# Editing a nanobody against a class IV aminotransferase

Let's begin with the surface our nanobody covers. It lies on a class IV aminotransferase from Ornithobacterium rhinotracheale, where a helix exposes aromatic and methionine side chains, a neighbouring loop offers a leucine, and charged residues lie around them. Every structure and outcome we'll discuss comes from prediction rather than experiment.

Here is the target, possibly one domain of the enzyme: MINFNGNIIQSAEAQLDLSNDFFQNGLIITEKLLVASHKILFAEQHYFNLMAAMRMSRIEIPLSFTPEFFENQINQLLEEFVQENLGVRFDILYHKNKINFVVRAQEISQLYRFEDYAMDLYRESFVSNTFFDRINFLSPVDHILGIYCQENDFSDLLLQNDKKELARSLKGSIFVIKGTTISTPSIEDGAKSSVLRNKILDTAKKLPEFDEVQEGGVFPFAVTKADEAFVAIDGQGIVSLKGFKKTKFSNEYTQSIVNQLFGI

And here is the starting nanobody: QLQLVESGGGLVQPGGSLRLSCEASGFTFSNLFLGWYRQAPGKQRELVAFININGQSLYADSVKGRFTISRDNAKNTVYLQMNSLRPEDTAIYYCAAYLFTLLEPGVYWGKGTPVTVSS

Co-folded model of the target and the binder:
């Protein structure tokens, strides 16, 4: 079951008026979010993030697209699920001045995992930080790298910018903890604007365990020197790495963040 | 830093009128999406009226035909003209400004202005 333009239907029943213009000029913008205990996490922040992406893409925000509309469209879909914890994907499809939206959900067994999360540094290309790179468009490059991960049995990839500093992972935002300092790549380094990323940063600034919260200047080798490392994945949750290369990690400080964010 | 300063609230008899004003500063006003919300005791804050950058407006069903939102970009001010007031319109009225940027998207709130409709 999906929500297609406000209608709860089977995905095979969804119809779009596709034209040659859609294949050349169509835009798909995605917002991914979490539902925990049947409640949308950070719904207001997600709404503003999606609307900002639409405005930057030259898509006029319909007057009916209010915060209440956004939540109602998600909640209508959630009524079709018995599961308390879900990943939700809200897609805006735009062409020929016409807006369609699709809301999808899938079960999440665990909002937080501490596991052998296989990662490697991707070296054949760099992420950029242009104005448009900040918009969560459907990305054929991310899809290609997903196939690369499947072929090499990687769970995710570390991506770097042309300064050879970390930008993000393929699936989300990379964080490292060393001592009482938590660090993540900055938006200027190529990190994506993400509600989950921002909530983690805000939470860490308030927790007494952290003396310093840093954005930017995270080199790949900082992961091998860290005490803890985790990835924040929009629409899936937080994954702490048990190790990376020869380095083994704990998750004590990460669990403090997770407890505050998710109540677990 | 975006600041919102509300005025015009008070006590009024049923059937009366009030005009709420909200002056914004610290941001380019013509780029703000603006709204009025209200919160009655024991209830959730609800949207009353909303106006986009093009001057198009949306109203809650309970206030349609009685309330008018407008903006004056030259004065950096959004207004809520409230006519034919009813006791159920009693609430704290909040000015809201929506900031649709990717770096710091969100909503900014005024402190609120109380409106009481009673005889």
């Amino acid at each position: 079951m999906i929500n297609f333009n406000g209608n709860i239907i089977q995905s095979a029943e969804a119809q779009l008026d596709l034209s040659n213009d859609f294949f050349q000029n169509g835009l798909i913008i995605t917002e991914k979010l979490l539902v925990a205990s049947h409640k949308i996490l950070f719904a207001e922040q997600h709404y503003f993030n999606l609307m900002a992406a639409m405005r930057m893409s030259r898509i006029e925000i319909p007057l009916s697209f209010t915060p209440e509309f956004f939540e109602n469209q998600i909640n209508q879909l959630l009524e079709e699920f018995v599961q308390e914890n879900l990943g939700v994907r809200f897609d805006i499809l735009y062409h020929k001045n016409k807006i369609n939206f699709v809301v999808r959900a899938q079960e999440i067994s665990q909002l937080y995992r501490f596991e052998d999360y296989a990662m490697d540094l991707y070296r054949e290309s760099f992420v950029s930080n242009t104005f448009f790179d900040r918009i969560n468009f459907l990305s054929p490059v991310d899809h290609i790298l997903g196939i690369y991960c499947q072929e090499n049995d990687f769970s995710d990839l570390l991506l770097q910018n042309d300064k050879k500093e970390l930008a993000r992972s393929l699936k989300g935002s990379i964080f490292v903890i060393k001592g009482t300092t938590i660090s993540t790549p900055s938006i200027e380094d190529g990190a994506k604007s993400s509600v989950l990323r921002n909530k983690i940063l805000d939470t860490a600034k308030k927790l007494p365990e952290f003396d310093e919260v840093q954005e930017g200047g995270v080199f790949p080798f900082a992961v091998t020197k860290a005490d803890e490392a985790f990835v924040a994945i929009d629409g899936q949750g937080i994954v702490s790495l048990k190790g990376f290369k020869k380095t083994k990690f704990s998750n004590e400080y990460t669990q403090s963040i997770v407890n505050q964010l998710f109540g677990i | 830093q975006l600041q919102l300063v509300e005025s015009g609230g008070g006590l009024v008899q049923p059937g009366g009128s009030l005009r709420l004003s909200c002056e914004a500063s610290g941001f380019t006003f013509s780029n703000l999406f603006l709204g009025w919300y209200r919160q009655a005791p024991g209830k959730q804050r609800e949207l009353v009226a909303f106006i986009n950058i093009n001057g198009q407006s949306l109203y809650a069903d309970s206030v349609k035909g009685r309330f008018t939102i407008s903006r004056d970009n030259a004065k950096n001010t959004v207004y809520l003209q409230m006519n034919s007031l009813r006791p159920e319109d009693t609430a704290i009225y909040y000015c809201a400004a929506y900031l649709f940027t990717l770096l710091e998207p969100g909503v900014y709130w005024g402190k609120g202005t109380p409106v009481t409709v009673s005889s």

We number each chain sequentially, without an antibody numbering scheme. At the outset, the binder's CDR3 loop lays Y98, F100, L102, P105 and V107 along the target's helix, from E44 to M56. In CDR2, F50, N52 and L58 gather around the target's L63, while N54 hydrogen-bonds to the target's E60. From CDR1, F33 rests against the target's R55.

Edits are always in the binder, and each trial is compared with the parent sequence, meaning the best design so far.

## Trial 1: S57G and F100L

Set against the parent sequence, S57G with F100L is predicted to underperform. The binder's F100 nestles among the target's Y47, F48, M51, A52 and I61, whereas S57 only grazes the target's L63. Leucine may fill the aromatic site less well, and glycine may loosen CDR2, but the variant has no reliable pose to inspect. We keep the starting design.

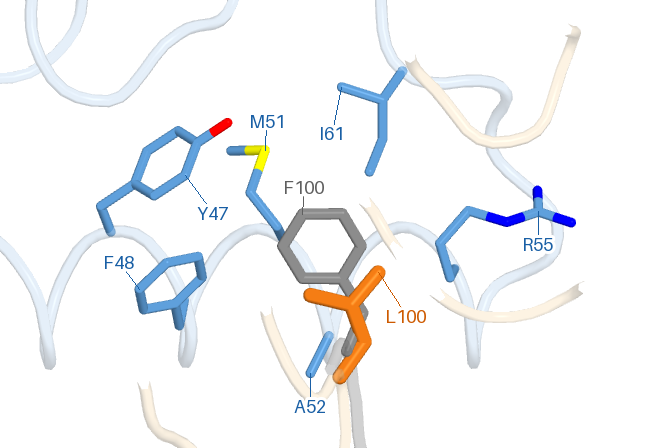
F100L beside the target's Y47, F48 and M51, with the old side chain gray, the new one orange and target residues blue. Here and below, any dashes link polar atoms that lie close in one sampled model; a bond that most other predictions lack is treated as absent in the text.

## Trial 2: Q56V, F100L and L102Y

Consider Q56V, F100L and L102Y, which together worsen predicted binding. The binder's Q56 has little contact to lose, but L102 touches the target's A52, M56 and R134, and its backbone hydrogen-bonds to S193. The variant cannot be placed confidently. F100L is a shared suspect in both trials so far, though neither isolates it, and we keep none of these edits.

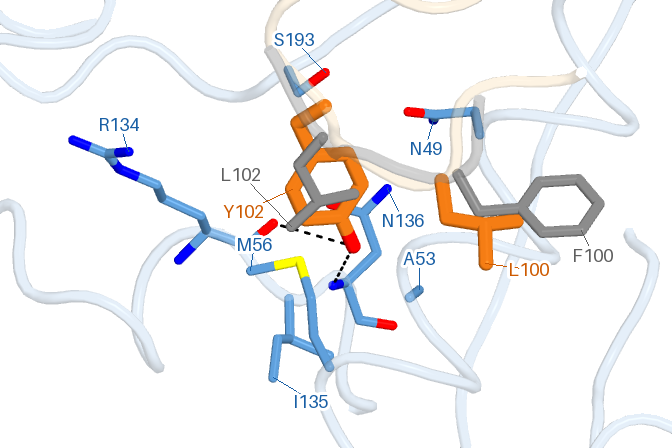
L102Y and F100L, with the target's M56, R134 and S193.

## Trial 3: L102F and V107R

With L102F and V107R in place, predicted binding rises. The binder's V107 simply lies against the target's E44 and F48. Arginine keeps those contacts, reaches the target's P67, and forms salt bridges with E44 and E68, so its positive charge plausibly suits this acidic edge.

Meanwhile, F102 rests on the target's M56, R134 and S193, giving up the A52 contact and the backbone hydrogen bond. The credit belongs to the pair, and both go forward.

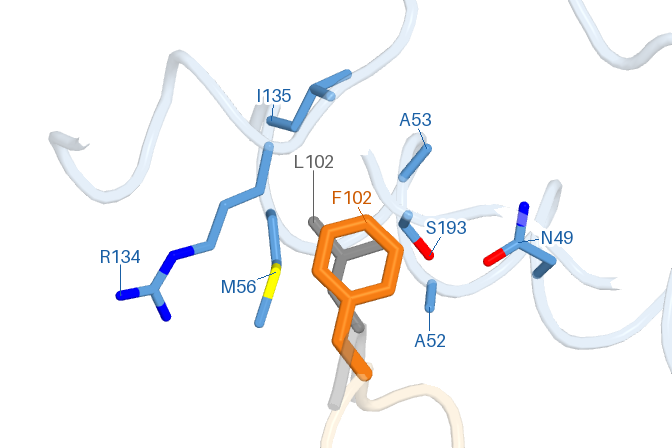
L102F near the target's A52, M56, R134 and S193.

## Trial 4: N54H and R107Q

The computed affinity of the N54H and R107Q variant declines relative to the parent sequence. Histidine preserves the hydrogen bond to the target's E60. Glutamine, however, touches only the target's F48, losing P67 and the salt bridges to E44 and E68. It is long and polar but uncharged, so the missing charge is the likelier explanation. We leave both edits behind.

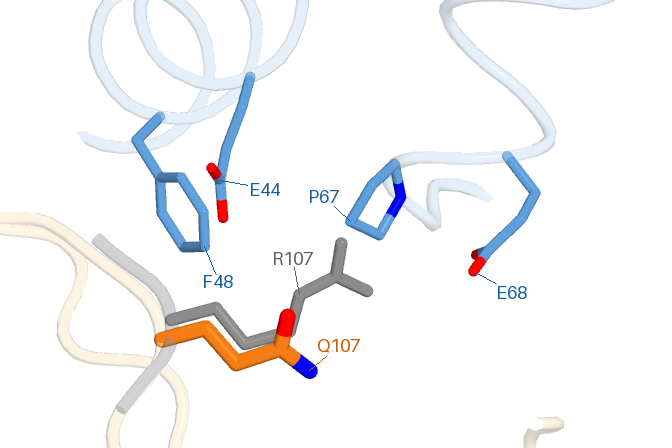
R107Q among the target's E44, F48, P67 and E68.

## Trial 5: S57T, F100Y and P105K

As a set, S57T, F100Y and P105K are predicted to outperform the parent sequence. Tyrosine keeps the ring's contacts with the target's Y47, F48, M51, R55 and I61, and adds a hydrogen bond to Y47. Where proline just brushes the target's F48, lysine stretches across F48, N49 and A52 and hydrogen-bonds to N49 and S193.

Either change could help, since each combines packing with polar contacts. T57, like the serine before it, hardly meets the target's L63. We carry all three forward.

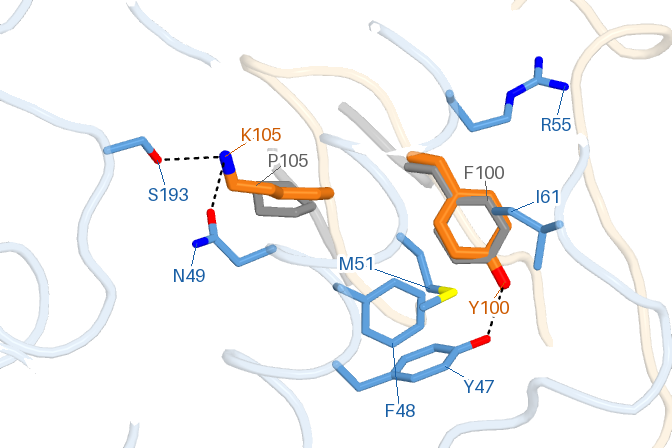
F100Y and P105K, with the target's Y47, F48, N49 and S193.

## Trial 6: Y98F, F102P and K105P

Now take Y98F, F102P and K105P, which leave predicted binding about where it is. F98 covers the target's F48 and P67 just as tyrosine does. P102 keeps only the target's M56, and P105 keeps only F48, without lysine's hydrogen bonds. You might expect a penalty, and the contacts don't explain its absence. The parent sequence stays, but evidently a visible contact need not be essential.

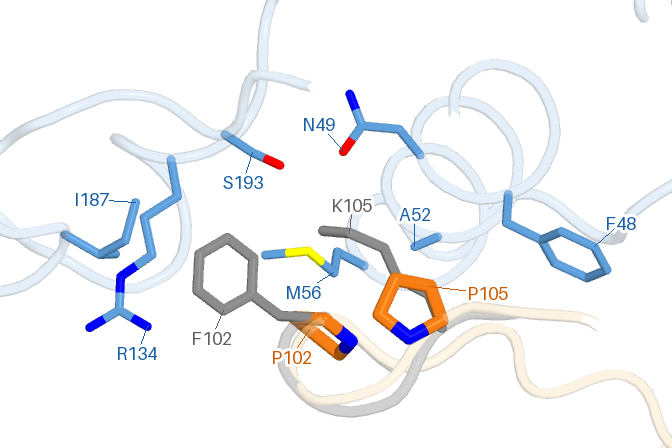
F102P and K105P, with the target's F48, N49, M56 and R134.

## Trial 7: N52Y, K105F and G106D

With N52Y, K105F and G106D, modelled binding falls sharply, and no dependable pose emerges. In the parent sequence, N52 meets the target's L63, G106 skims F48, and K105 donates hydrogen bonds that a phenylalanine side chain cannot. Because the previous trial tolerates losing those bonds, added bulk or an acid beside the target's F48 seems a more likely cause. We discard the set.

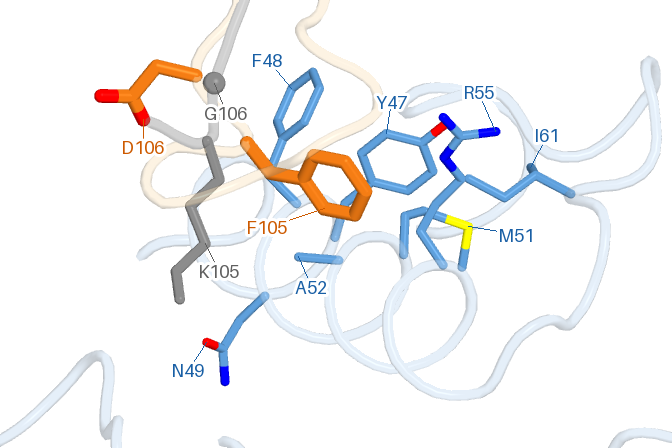
K105F and G106D laid onto the parent sequence's pose, near the target's F48, N49 and A52.

## Trial 8: Y98M and G106Y

In silico, affinity with Y98M and G106Y drops far below that of the parent sequence. Methionine removes the flat ring lying on the target's F48 and P67, while tyrosine adds a large one where glycine scarcely reaches F48. The loop may need glycine's small size or flexibility, though without a trustworthy pose that remains a guess. Neither edit stays.

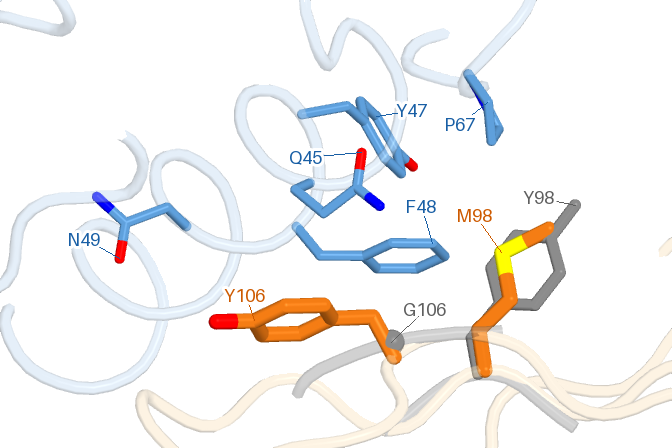
Y98M and G106Y beside the target's Y47, F48 and P67.

## Trial 9: I53E, T57R and K105T

The combination of I53E, T57R and K105T is predicted to trail the parent sequence by a wide margin. E53 turns a glancing contact with the target's R55 into a salt bridge, and R57 remains at the fringe of L63. T105 retains the target's F48 but loses N49, A52 and S193.

Elsewhere, the binder's F102 leaves the target's I187, and R107 stops packing against E44, suggesting that CDR3 shifts. A new salt bridge is no guarantee of a gain, and we drop all three edits.

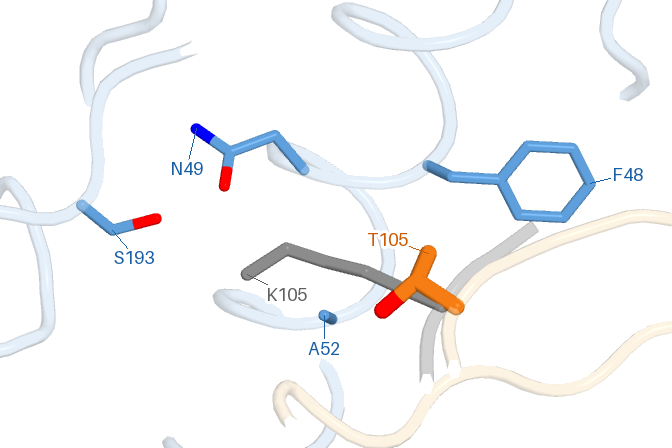
K105T with the target's F48, N49, A52 and S193.

## Trial 10: L58D, Y98V and Y100L

Consider L58D, Y98V and Y100L, which greatly weaken predicted binding and leave the pose uncertain. Aspartate puts a charge where the binder's leucine meets the target's hydrophobic L63. The other edits remove aromatic rings from around the target's F48. Any of these could undermine the nonpolar packing, and the parent sequence stands.

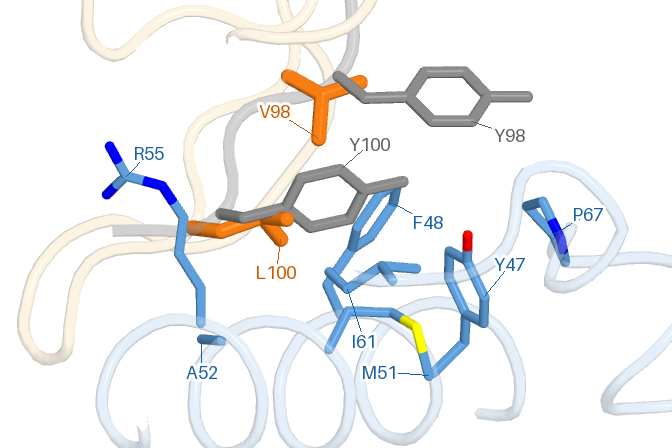
Y100L and Y98V near the target's Y47, F48, M51 and P67.

## Trial 11: L58Y and Y100W

Once L58Y and Y100W are in, expected binding falls steeply. Y58 still meets the target's L63, and W100 has the same neighbours as tyrosine. But the hydrogen bond to the target's Y47 disappears, and the binder's F33 comes away from R55. Perhaps the larger rings keep the nanobody from seating closely. We take neither forward.

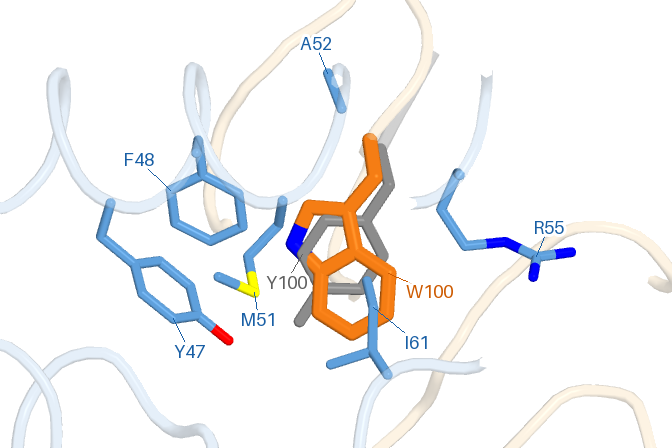
Y100W among the target's Y47, F48, M51 and R55.

## Trial 12: Y100W, F102Y and R107P

For Y100W, F102Y and R107P, computed affinity is much lower than for the parent sequence. We have no confident view of the new contacts. Still, proline cannot replace arginine's salt bridges to the target's E44 and E68, tryptophan may again fit poorly, and Y102 brings an extra hydroxyl to the position facing the target's M56 and I187. We set this variant aside.

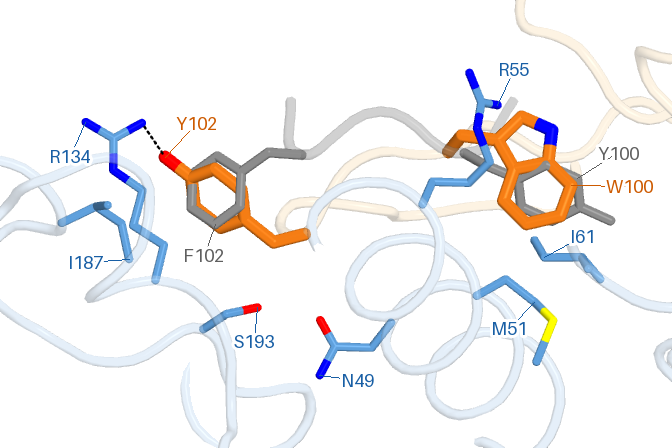
Y100W and F102Y, with the target's M51, R55, R134 and I187.

## Trial 13: Q56K, Y98F and T101D

Together, Q56K, Y98F and T101D are predicted to outperform the parent sequence. K56 keeps glutamine's contact with the target's L63 and adds a salt bridge to E60, although the binder's N54 loses its hydrogen bond to that glutamate. F98 stays on the target's F48 and P67, and D101, like threonine, only brushes A52.

The new charge pair is the most visible explanation, but it isn't tested alone. All three edits join the parent sequence.

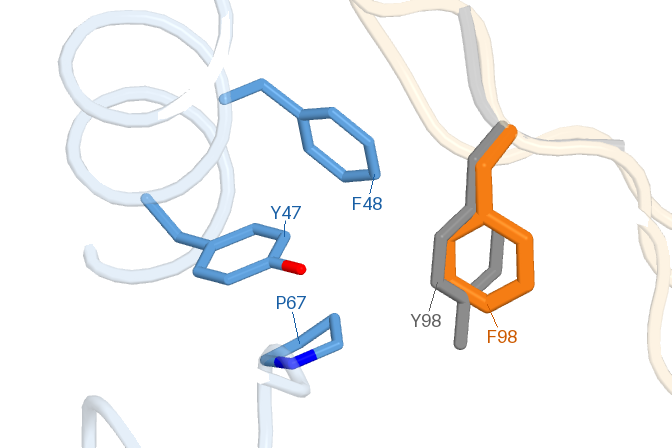
Y98F beside the target's Y47, F48 and P67.

## Trial 14: N52V, L58T and Y100F

Take N52V, L58T and Y100F, which worsen modelled binding considerably. V52 and T58 still touch the target's L63, but the binder's F50 no longer does. F100 preserves the ring's packing and loses the hydrogen bond to the target's Y47. A disturbed CDR2 cluster and the missing hydroxyl may both contribute. We keep the parent sequence.

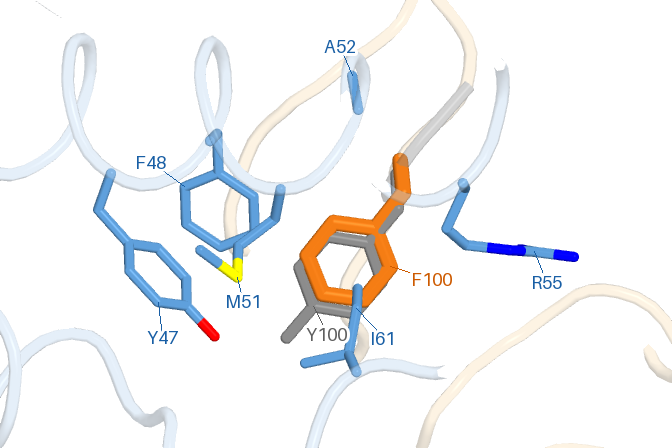
Y100F among the target's Y47, F48, M51 and I61.

## Trial 15: F102L, K105P and R107V

With F102L, K105P and R107V restoring the starting residues, predicted binding falls a long way. L102 keeps the target's M56 and gains A52, but loses R134, I187 and S193. P105 and V107 each touch only the target's F48. Since trial 6 tolerates reduced contact at binder positions 102 and 105, suspicion falls mainly on arginine's lost salt bridges. We adopt none of these reversions.

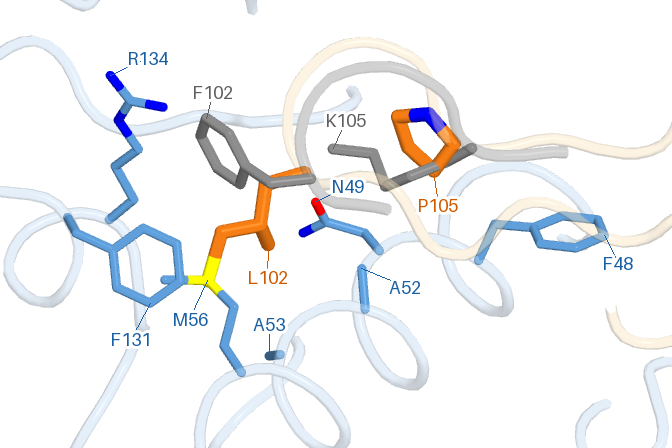
F102L and K105P near the target's F48, A52, M56 and R134.

## Trial 16: K56Y, Y100W and F102G

The computed affinity of the K56Y, Y100W and F102G variant declines steeply, and its placement is unresolved. Tyrosine removes the charge that pairs with the target's E60, tryptophan enlarges the ring beside the target's Y47, and glycine strips away the side chain covering the target's M56. We can't separate these possible costs, and the parent sequence is unchanged.

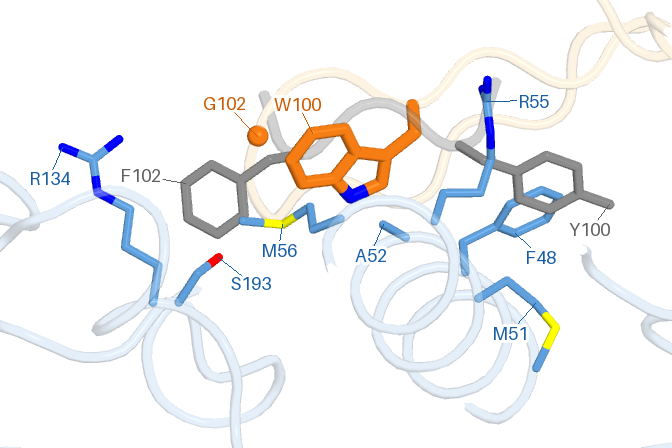
Y100W and F102G laid onto the parent sequence's pose, with the target's F48, M51, M56 and R134.

## Trial 17: N52R, F98Y and G106Y

Against the parent sequence, N52R, F98Y and G106Y are predicted to do far worse, with no convincing pose. Tyrosine at 98 sits on the target's F48 and P67 in earlier parent sequences, so it is the least suspicious edit. More plausibly, arginine crowds the cluster around the target's L63, or the loop cannot accommodate a ring in place of G106. We keep none of them.

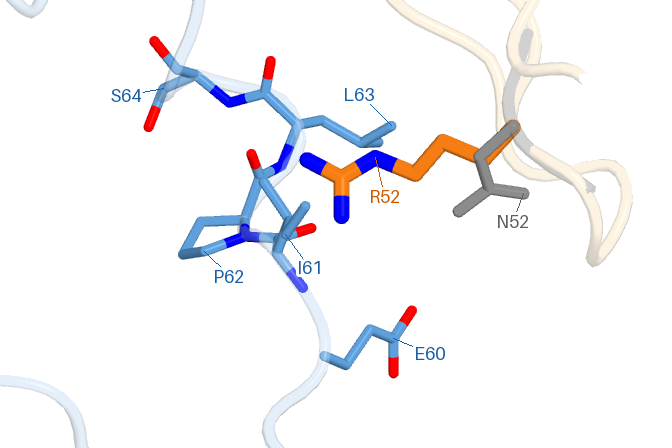
N52R laid onto the parent sequence's pose, near the target's E60, L63 and S64.

## The resulting design

The best design overall comes from trial 13: QLQLVESGGGLVQPGGSLRLSCEASGFTFSNLFLGWYRQAPGKQRELVAFININGKTLYADSVKGRFTISRDNAKNTVYLQMNSLRPEDTAIYYCAAFLYDFLEKGRYWGKGTPVTVSS

It carries Q56K, S57T, Y98F, F100Y, T101D, L102F, P105K and V107R, and its predicted binding is far better than the starting nanobody's. The modelled interface is moderately confident, and also includes a hydrogen bond from the binder's framework residue Y37 to the target's E68.

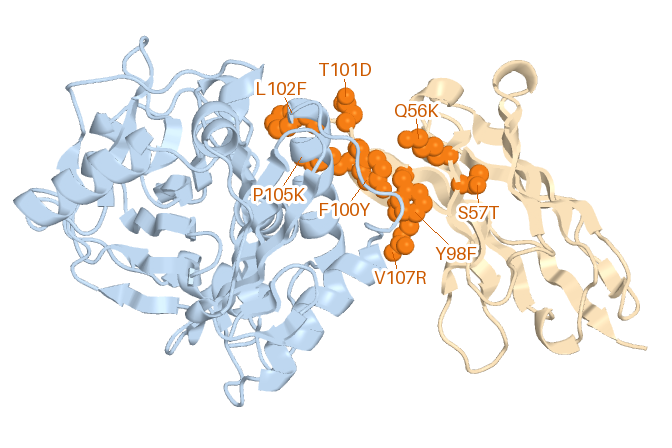
The whole final complex, with the target pale blue, the binder pale orange and side chains that differ from the start as orange spheres.

## What this target wants from a binder

The predictions favor an aromatic centre flanked by positive charges, though edits always come in groups, so each preference is an inference. At binder position 100, they favor tyrosine, which fills the site around the target's F48 and M51 and hydrogen-bonds to Y47. At 98, either phenylalanine or tyrosine covers the target's F48 and P67.

On the flanks, the best-supported choice is arginine at 107, facing the target's E44 and E68. Lysine at 56 similarly complements the target's E60. The binder's F102 and K105 extend the interface, although one variant replaces both without a predicted loss.

Finally, the predictions favor preserving the binder's F50, N52 and L58 around the target's L63, its F33 against R55, and its glycine at 106. They weigh against leucine or tryptophan at 100, a nonaromatic residue at 98, bulky replacements at 52 or 106, and giving up the positive charge at 107.